Biochemist: The target is a bacterial DUF4160 domain-containing protein: MPTIFRKLGFRFFFYSNENTEPPHVHVEKGDGYGKYWIDPVKKDYMHNFSKKEEKQAEEIVGEEQDNFKKKWYEFFS

The starting minibinder is: GPPPLSDEEIRRTIAFLRRLIARGKRALARALRRGDPEKAPEDIRMIRDLERILRYYERVYREQQAAAQ

In silico complex, binder last:
Amino acid sequence: MPTIFRKLGFRFFFYSNENTEPPHVHVEKGDGYGKYWIDPVKKDYMHNFSKKEEKQAEEIVGEEQDNFKKKWYEFFS
Amino acid sequence: GPPPLSDEEIRRTIAFLRRLIARGKRALARALRRGDPEKAPEDIRMIRDLERILRYYERVYREQQAAAQ
């Protein structure tokens, strides 16, 4: 599970077999776990995060969208 | 494609996925018992997604164990 970005205690990463799906990123912090589509940015699921944590993660994904897409295509090329 | 994973990384990933799936299923069961189904579709999607990913890593682990023999 390569980590592609860390901020505010969140870890953003890919699993190895995801190239058959549209670009997305997985996120964890503490017991919280989630997934965001990144082209365009849209929540898929967020589990065991507070409302504040969900807003923080959404902001980070929006800010890093282009970086995450670049890393997706490099990783699953 | 992505670089090969060590046996330790695969085991950690499988354990992580199993833990997440178990938590998700328990949370879903509690929500359904309470008659509070608003998050059930999201939780179901998460569980199915994690189970698909788990099956992949379990297959990779088996293949690596067979190759090591």

Structural biologist: Every structure and binding effect we discuss is predicted by computation, not measured.

Biochemist: In the binder's first helix, F16 rests against target M1, E28 and Y33. Is F16Y a gain-of-affinity change?

Structural biologist: Yes, predicted affinity improves, and this mutant becomes the current lead. The ring still meets M1 and Y33, while the added hydroxyl hydrogen-bonds to E28, which probably explains the gain.

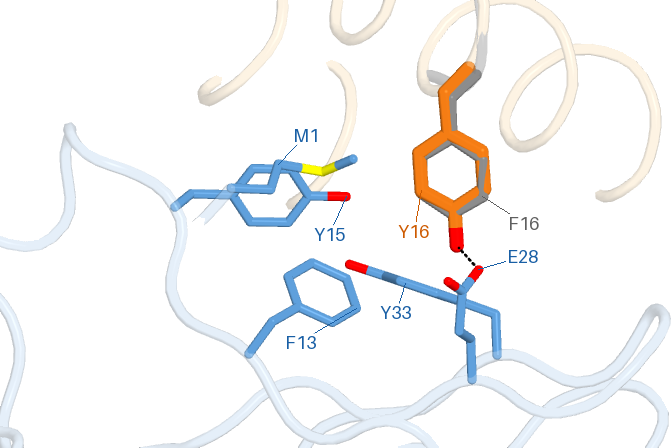
F16Y beside target M1, F13, Y15, E28 and Y33, with the old side chain gray, the new one orange and target residues blue. Only one of the repeated predictions is pictured each time, with dashes for its possible hydrogen bonds; the description keeps to bonds found in a majority of the models.

Biochemist: M46, in the binder's second helix, lies against target Y45 and H47. M46T would impair recognition. True?

Structural biologist: Not true; predicted recognition stays steady, so the current lead stands. Threonine keeps both partners and hydrogen-bonds to H47, perhaps offsetting its smaller packing surface.

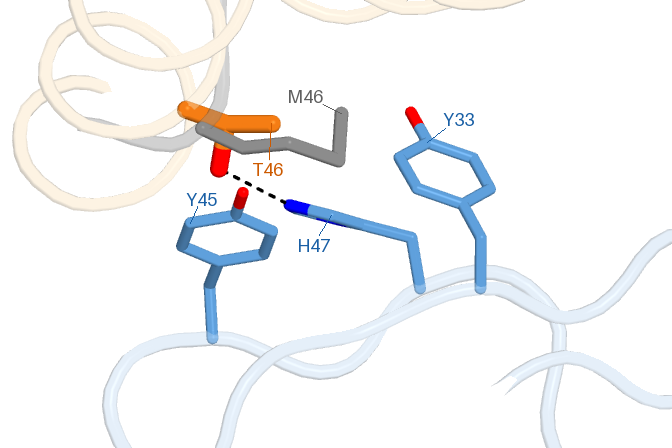
M46T with target Y33, Y45 and H47.

Biochemist: Categorise M46Y, at that same contact with target Y45 and H47: affinity-enhancing, affinity-reducing or affinity-neutral.

Structural biologist: Strongly affinity-reducing, by prediction. Tyrosine touches the same pair, though binder D49 loses its packing against target K35. The contacts hardly explain so large a drop; a bulky, rigid ring may fit poorly here.

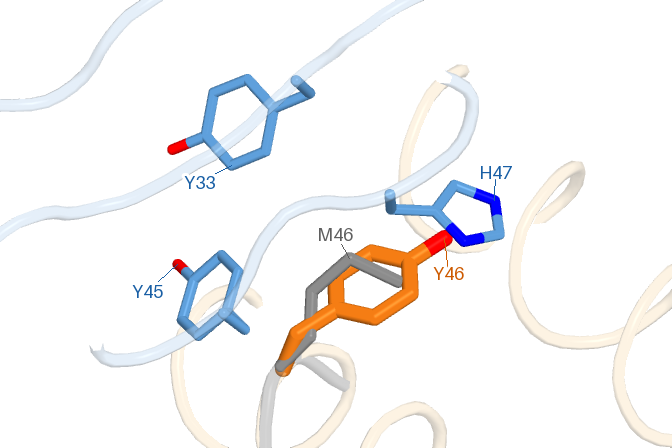
M46Y with target Y33, Y45 and H47.

Biochemist: Second-helix R52 forms a salt bridge with target E21 but sits near the like-charged K35. Is the R52V mutant a stronger binder, a weaker one or no different?

Structural biologist: No different, as modelled. Valine makes no lasting target contact, so losing the attraction and the repulsion together may even out.

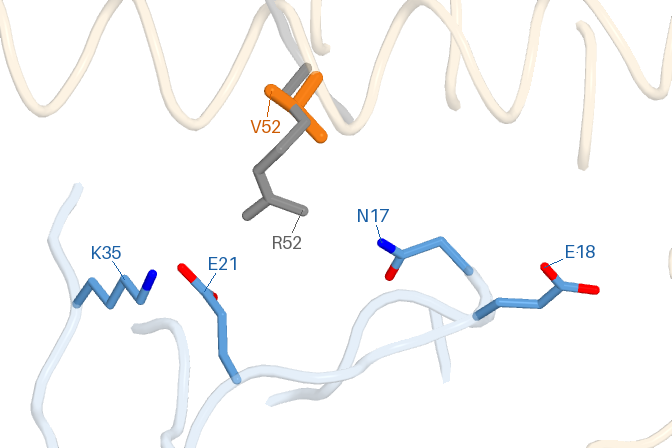
R52V near target N17, E18, E21 and K35.

Biochemist: First-helix A27 grazes target H47. Second-helix D49 nestles against target K35 and Y45, with a salt bridge to the former and a hydrogen bond to the latter, near the acidic E21 and D44. Does A27Y/D49T gain affinity?

Structural biologist: No, it reduces predicted affinity. Y27 meets target H47 and hydrogen-bonds to N48, but T49 retains only packing with Y45. Losing aspartate's polar contacts may outweigh the additions, though neither change is isolated.

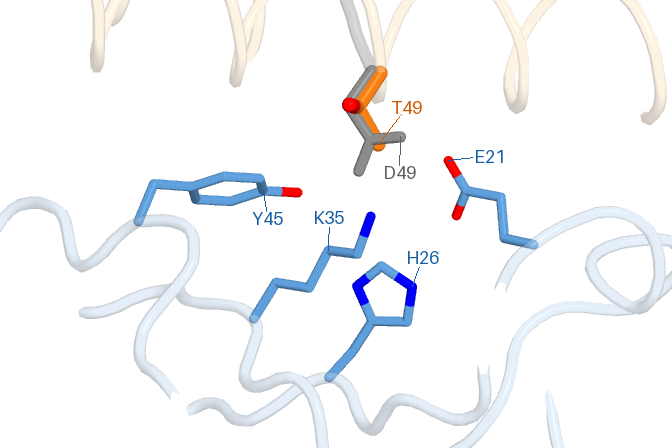
D49T among target E21, H26, K35 and Y45.

Biochemist: D49N/I53H alters that same aspartate and, a turn along, I53, which touches target Y15. It would impair recognition. True?

Structural biologist: True, in the predictions. N49 keeps the hydrogen bond to target Y45 but lacks the K35 salt bridge. H53 stays on Y15 and hydrogen-bonds to target N17. The missing charge is a plausible cause, but histidine could contribute.

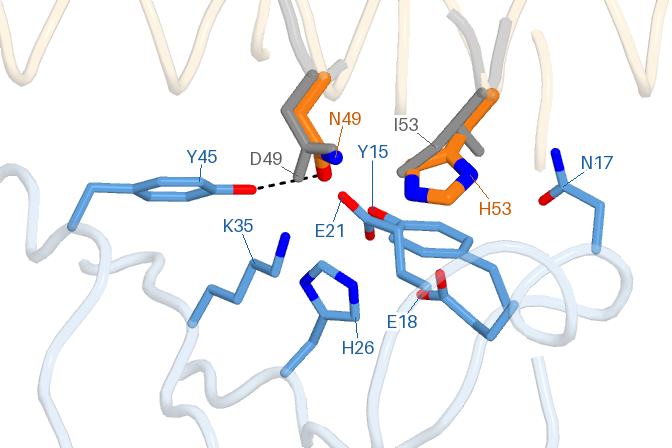
D49N/I53H with target Y15, N17, E18, E21, H26, K35 and Y45.

Biochemist: In the first helix, L20 leans on target Y33, and R23 hydrogen-bonds to the backbone of target D31. How would you categorise L20Q/R23H?

Structural biologist: As affinity-reducing in the models. Q20 still meets Y33, while H23 loses D31 and only brushes target H47. Histidine's shorter reach, or a polar amide replacing leucine against the ring, could be responsible.

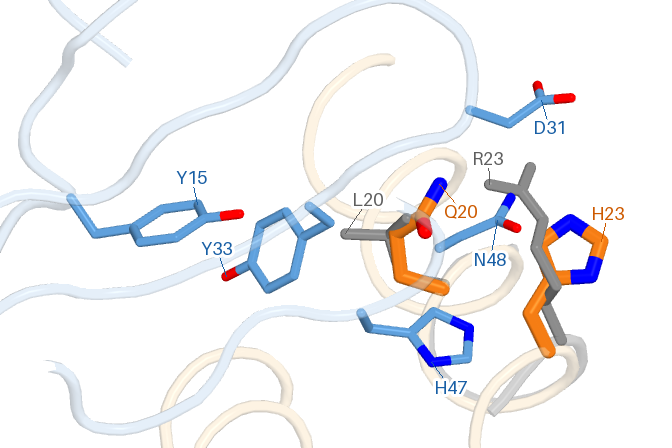
L20Q/R23H with target Y15, D31, Y33, H47 and N48.

Biochemist: A27S/R52Y replaces the alanine skimming target H47 and the arginine paired with target E21. Stronger, weaker or unchanged?

Structural biologist: Computed binding is unchanged. S27 remains marginal at H47, and Y52 scarcely reaches target N17 and E18. Both positions seem peripheral.

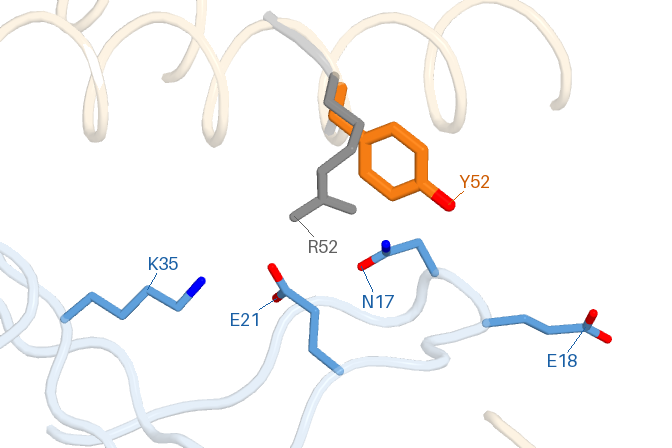
R52Y near target N17, E18, E21 and K35.

Biochemist: Binder L20 and L50, one on each helix, both contact target Y33. Does L20M/L50V raise affinity?

Structural biologist: No, predicted affinity falls. Both replacements still touch Y33, so the contacts offer no clear explanation. Valine's lower helix propensity or methionine's flexibility might matter.

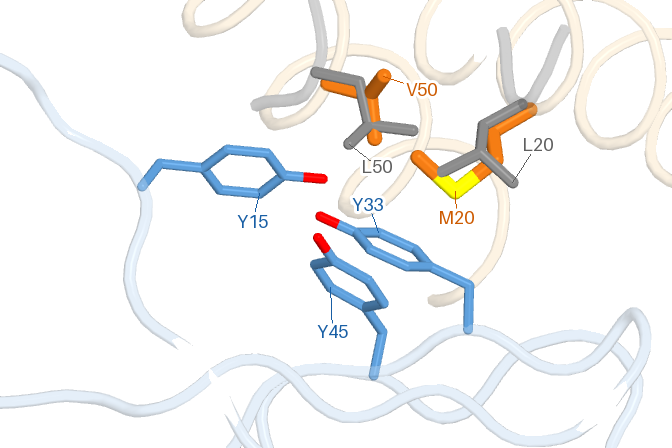
L20M/L50V with target Y15, Y33 and Y45.

Biochemist: Back to binder R52, beside target E21 and K35. R52Q would impair recognition. True?

Structural biologist: Not true; modelled recognition holds steady. Glutamine finds no persistent partner, again suggesting that the E21 salt bridge brings little net benefit.

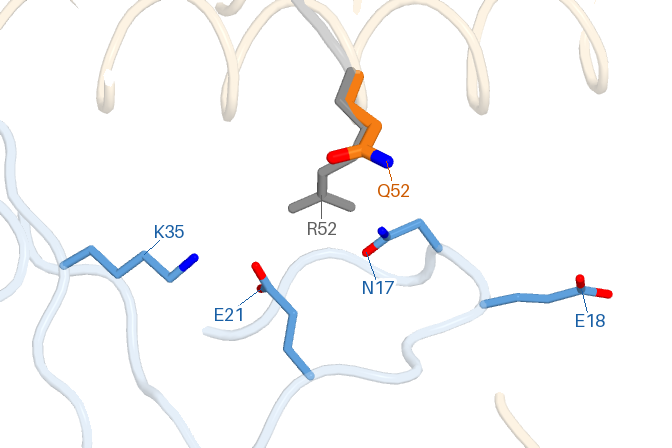
R52Q near target N17, E18, E21 and K35.

Biochemist: On the first helix, E9 hydrogen-bonds to the backbone of target M1, and L17 sits against target Y15. Which category fits E9R/L17M?

Structural biologist: Affinity-reducing, as computed. R9 has no stable contact, and although M17 keeps Y15, binder T13 loses it. Arginine may be unwelcome near the target's positive amino terminus, but the two changes cannot be separated.

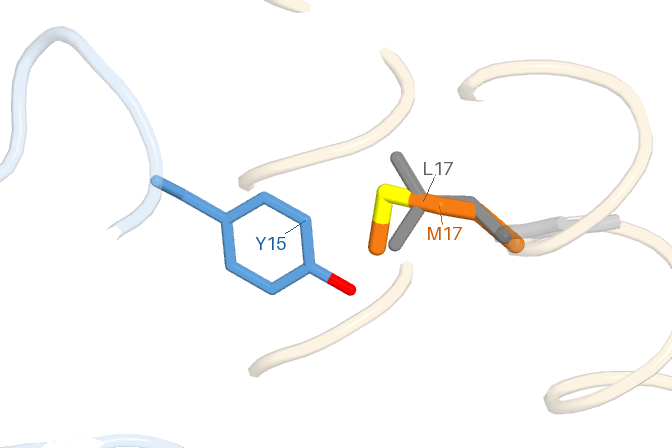
L17M beside target Y15.

Biochemist: Second-helix R45 holds target D44 through a salt bridge and a hydrogen bond to its backbone. Sort R45L: stronger, weaker or the same?

Structural biologist: About the same predicted binding. Leucine only grazes target D44 and Y45, while binder D43 gains a hydrogen bond to target H47. That may compensate, or the original pairing may be worth little in water.

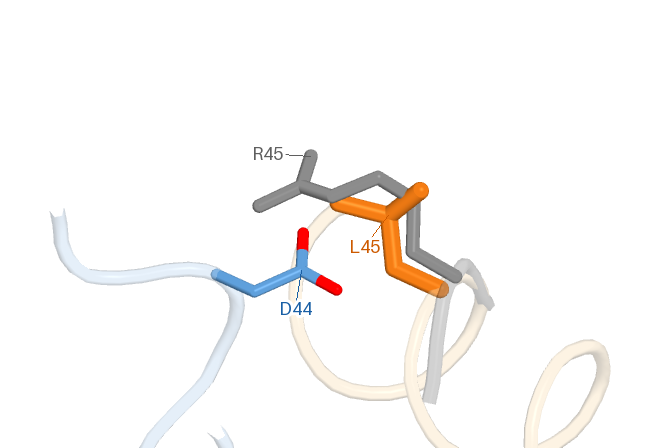
R45L beside target D44.

Biochemist: Binder M46 contacts target Y45 and H47. Farther along that helix, Y57 lies on target Y15 and hydrogen-bonds to the S16 backbone. Is M46F/Y57E a gain-of-affinity mutant?

Structural biologist: No, predicted affinity drops sharply. F46 touches target Y33, Y45 and H47, but E57 loses the hydrogen bond and nearly leaves Y15. The result echoes the earlier ring at position 46, although removing Y57 could also be costly.

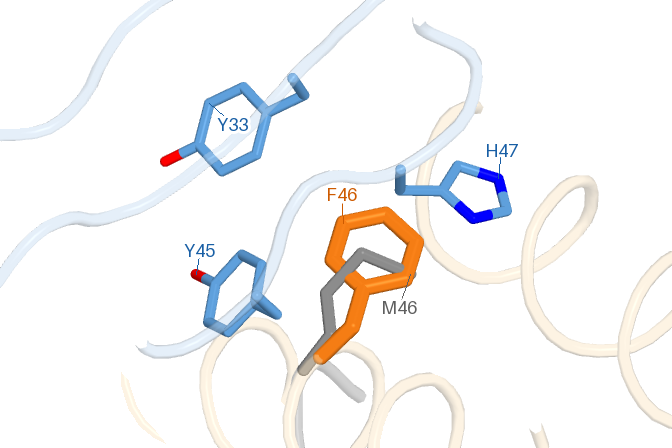
M46F with target Y33, Y45 and H47.

Biochemist: D49R alone replaces the aspartate bonded to target K35 and Y45. It would impair recognition. True?

Structural biologist: True, and severely, by prediction. No reliable bound arrangement emerges, so I cannot describe new contacts. A long, positive side chain probably conflicts with K35 despite the acids nearby, consistent with the setbacks in both other mutants lacking D49.

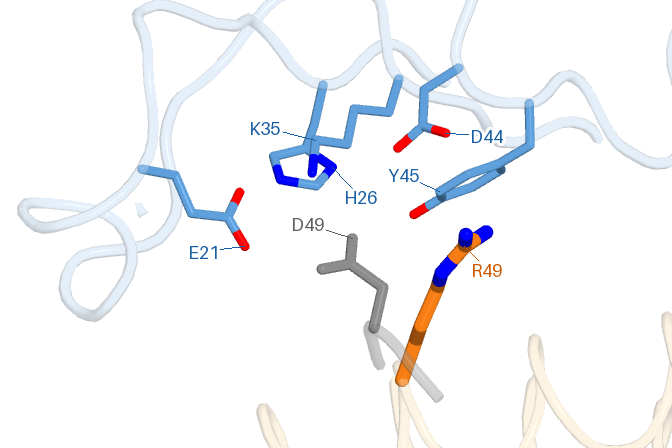
D49R among target E21, H26, K35, D44 and Y45.

Biochemist: In the second helix, K39 hydrogen-bonds to the backbone of the target's M46, and L50 touches target Y33. Categorise K39E/L50E.

Structural biologist: Affinity-neutral in the models, so the current lead still carries only F16Y. E39 has no steady partner, while E50 stays against Y33. That target ring also gains packing from binder M46 and a hydrogen bond with the binder's L20 backbone, possibly balancing any loss.

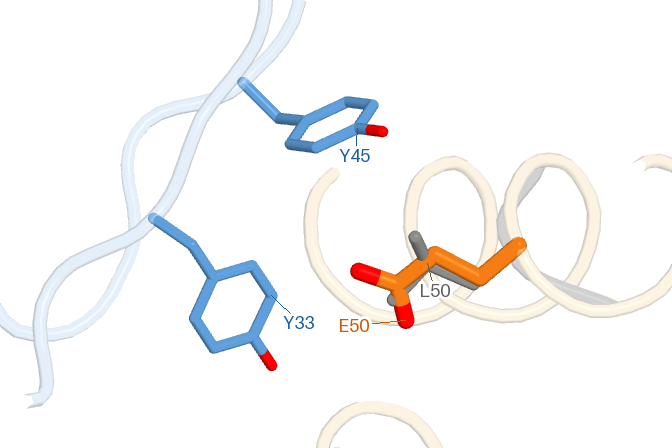
L50E with target Y33 and Y45.

Biochemist: L5, in the binder's opening loop, touches target S16, and first-helix L17 meets target Y15. Where does L5E/L17V go: stronger, weaker or unchanged?

Structural biologist: It is a stronger predicted binder and becomes the current lead. E5 hydrogen-bonds to target S16 and the M1 backbone, which binder E9 releases, while V17 keeps Y15. Glutamate may anchor the loop better at this polar spot, though valine could share the credit.

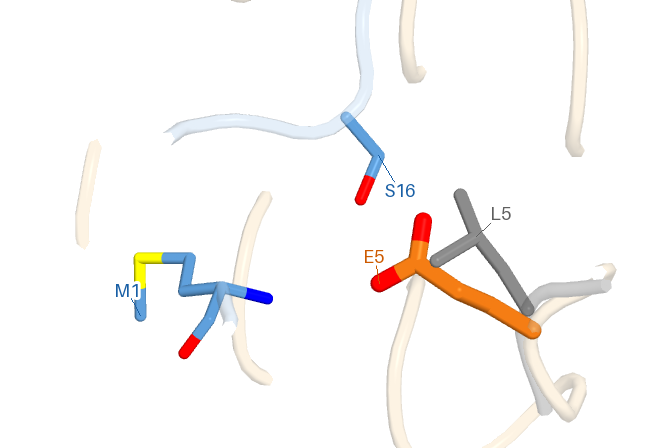
L5E beside target M1 and S16.

Biochemist: Which design comes out best overall?

Structural biologist: The predictions favor L5E/F16Y/L17V, whose interface is modelled with confidence: GPPPESDEEIRRTIAYVRRLIARGKRALARALRRGDPEKAPEDIRMIRDLERILRYYERVYREQQAAAQ

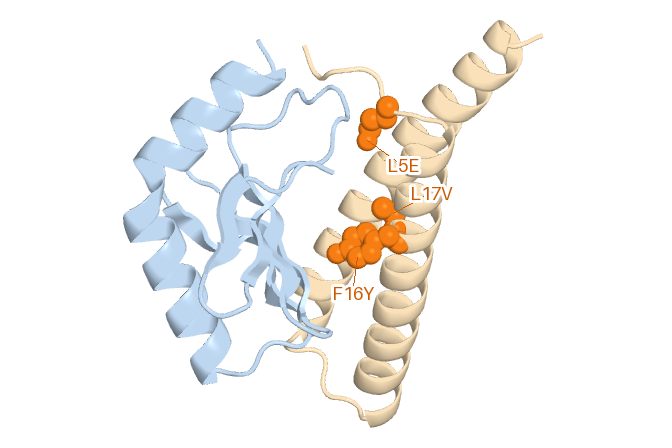
The final complex, with the target pale blue, the binder pale orange and the L5E/F16Y/L17V side chains as orange spheres.

Biochemist: So what does this target want from a binder?

Structural biologist: The predictions favor packing against its tyrosines, supported by well-placed polar groups. Binder T13, V17, I53 and Y57 cover target Y15, while binder Y16, L20, M46 and L50 surround target Y33. The clearest preferences are tyrosine at binder position 16, to reach target E28, and aspartate at 49, to engage target K35 and Y45. Position 46 suits methionine or threonine against target Y45 and H47. Glutamate at 5, facing target M1 and S16, is favored together with valine at 17.

The arginines at 45 and 52 appear replaceable, and K39E/L50E is tolerated. The models argue most strongly against arginine at 49 and tyrosine at 46, along with the M46F/Y57E pair. They also disfavor L20Q/R23H, L20M/L50V and E9R/L17M, without singling out either member. Avoid trading away the charge at 49 for hydrogen bonds elsewhere: both mutants that do so are predicted to bind more weakly.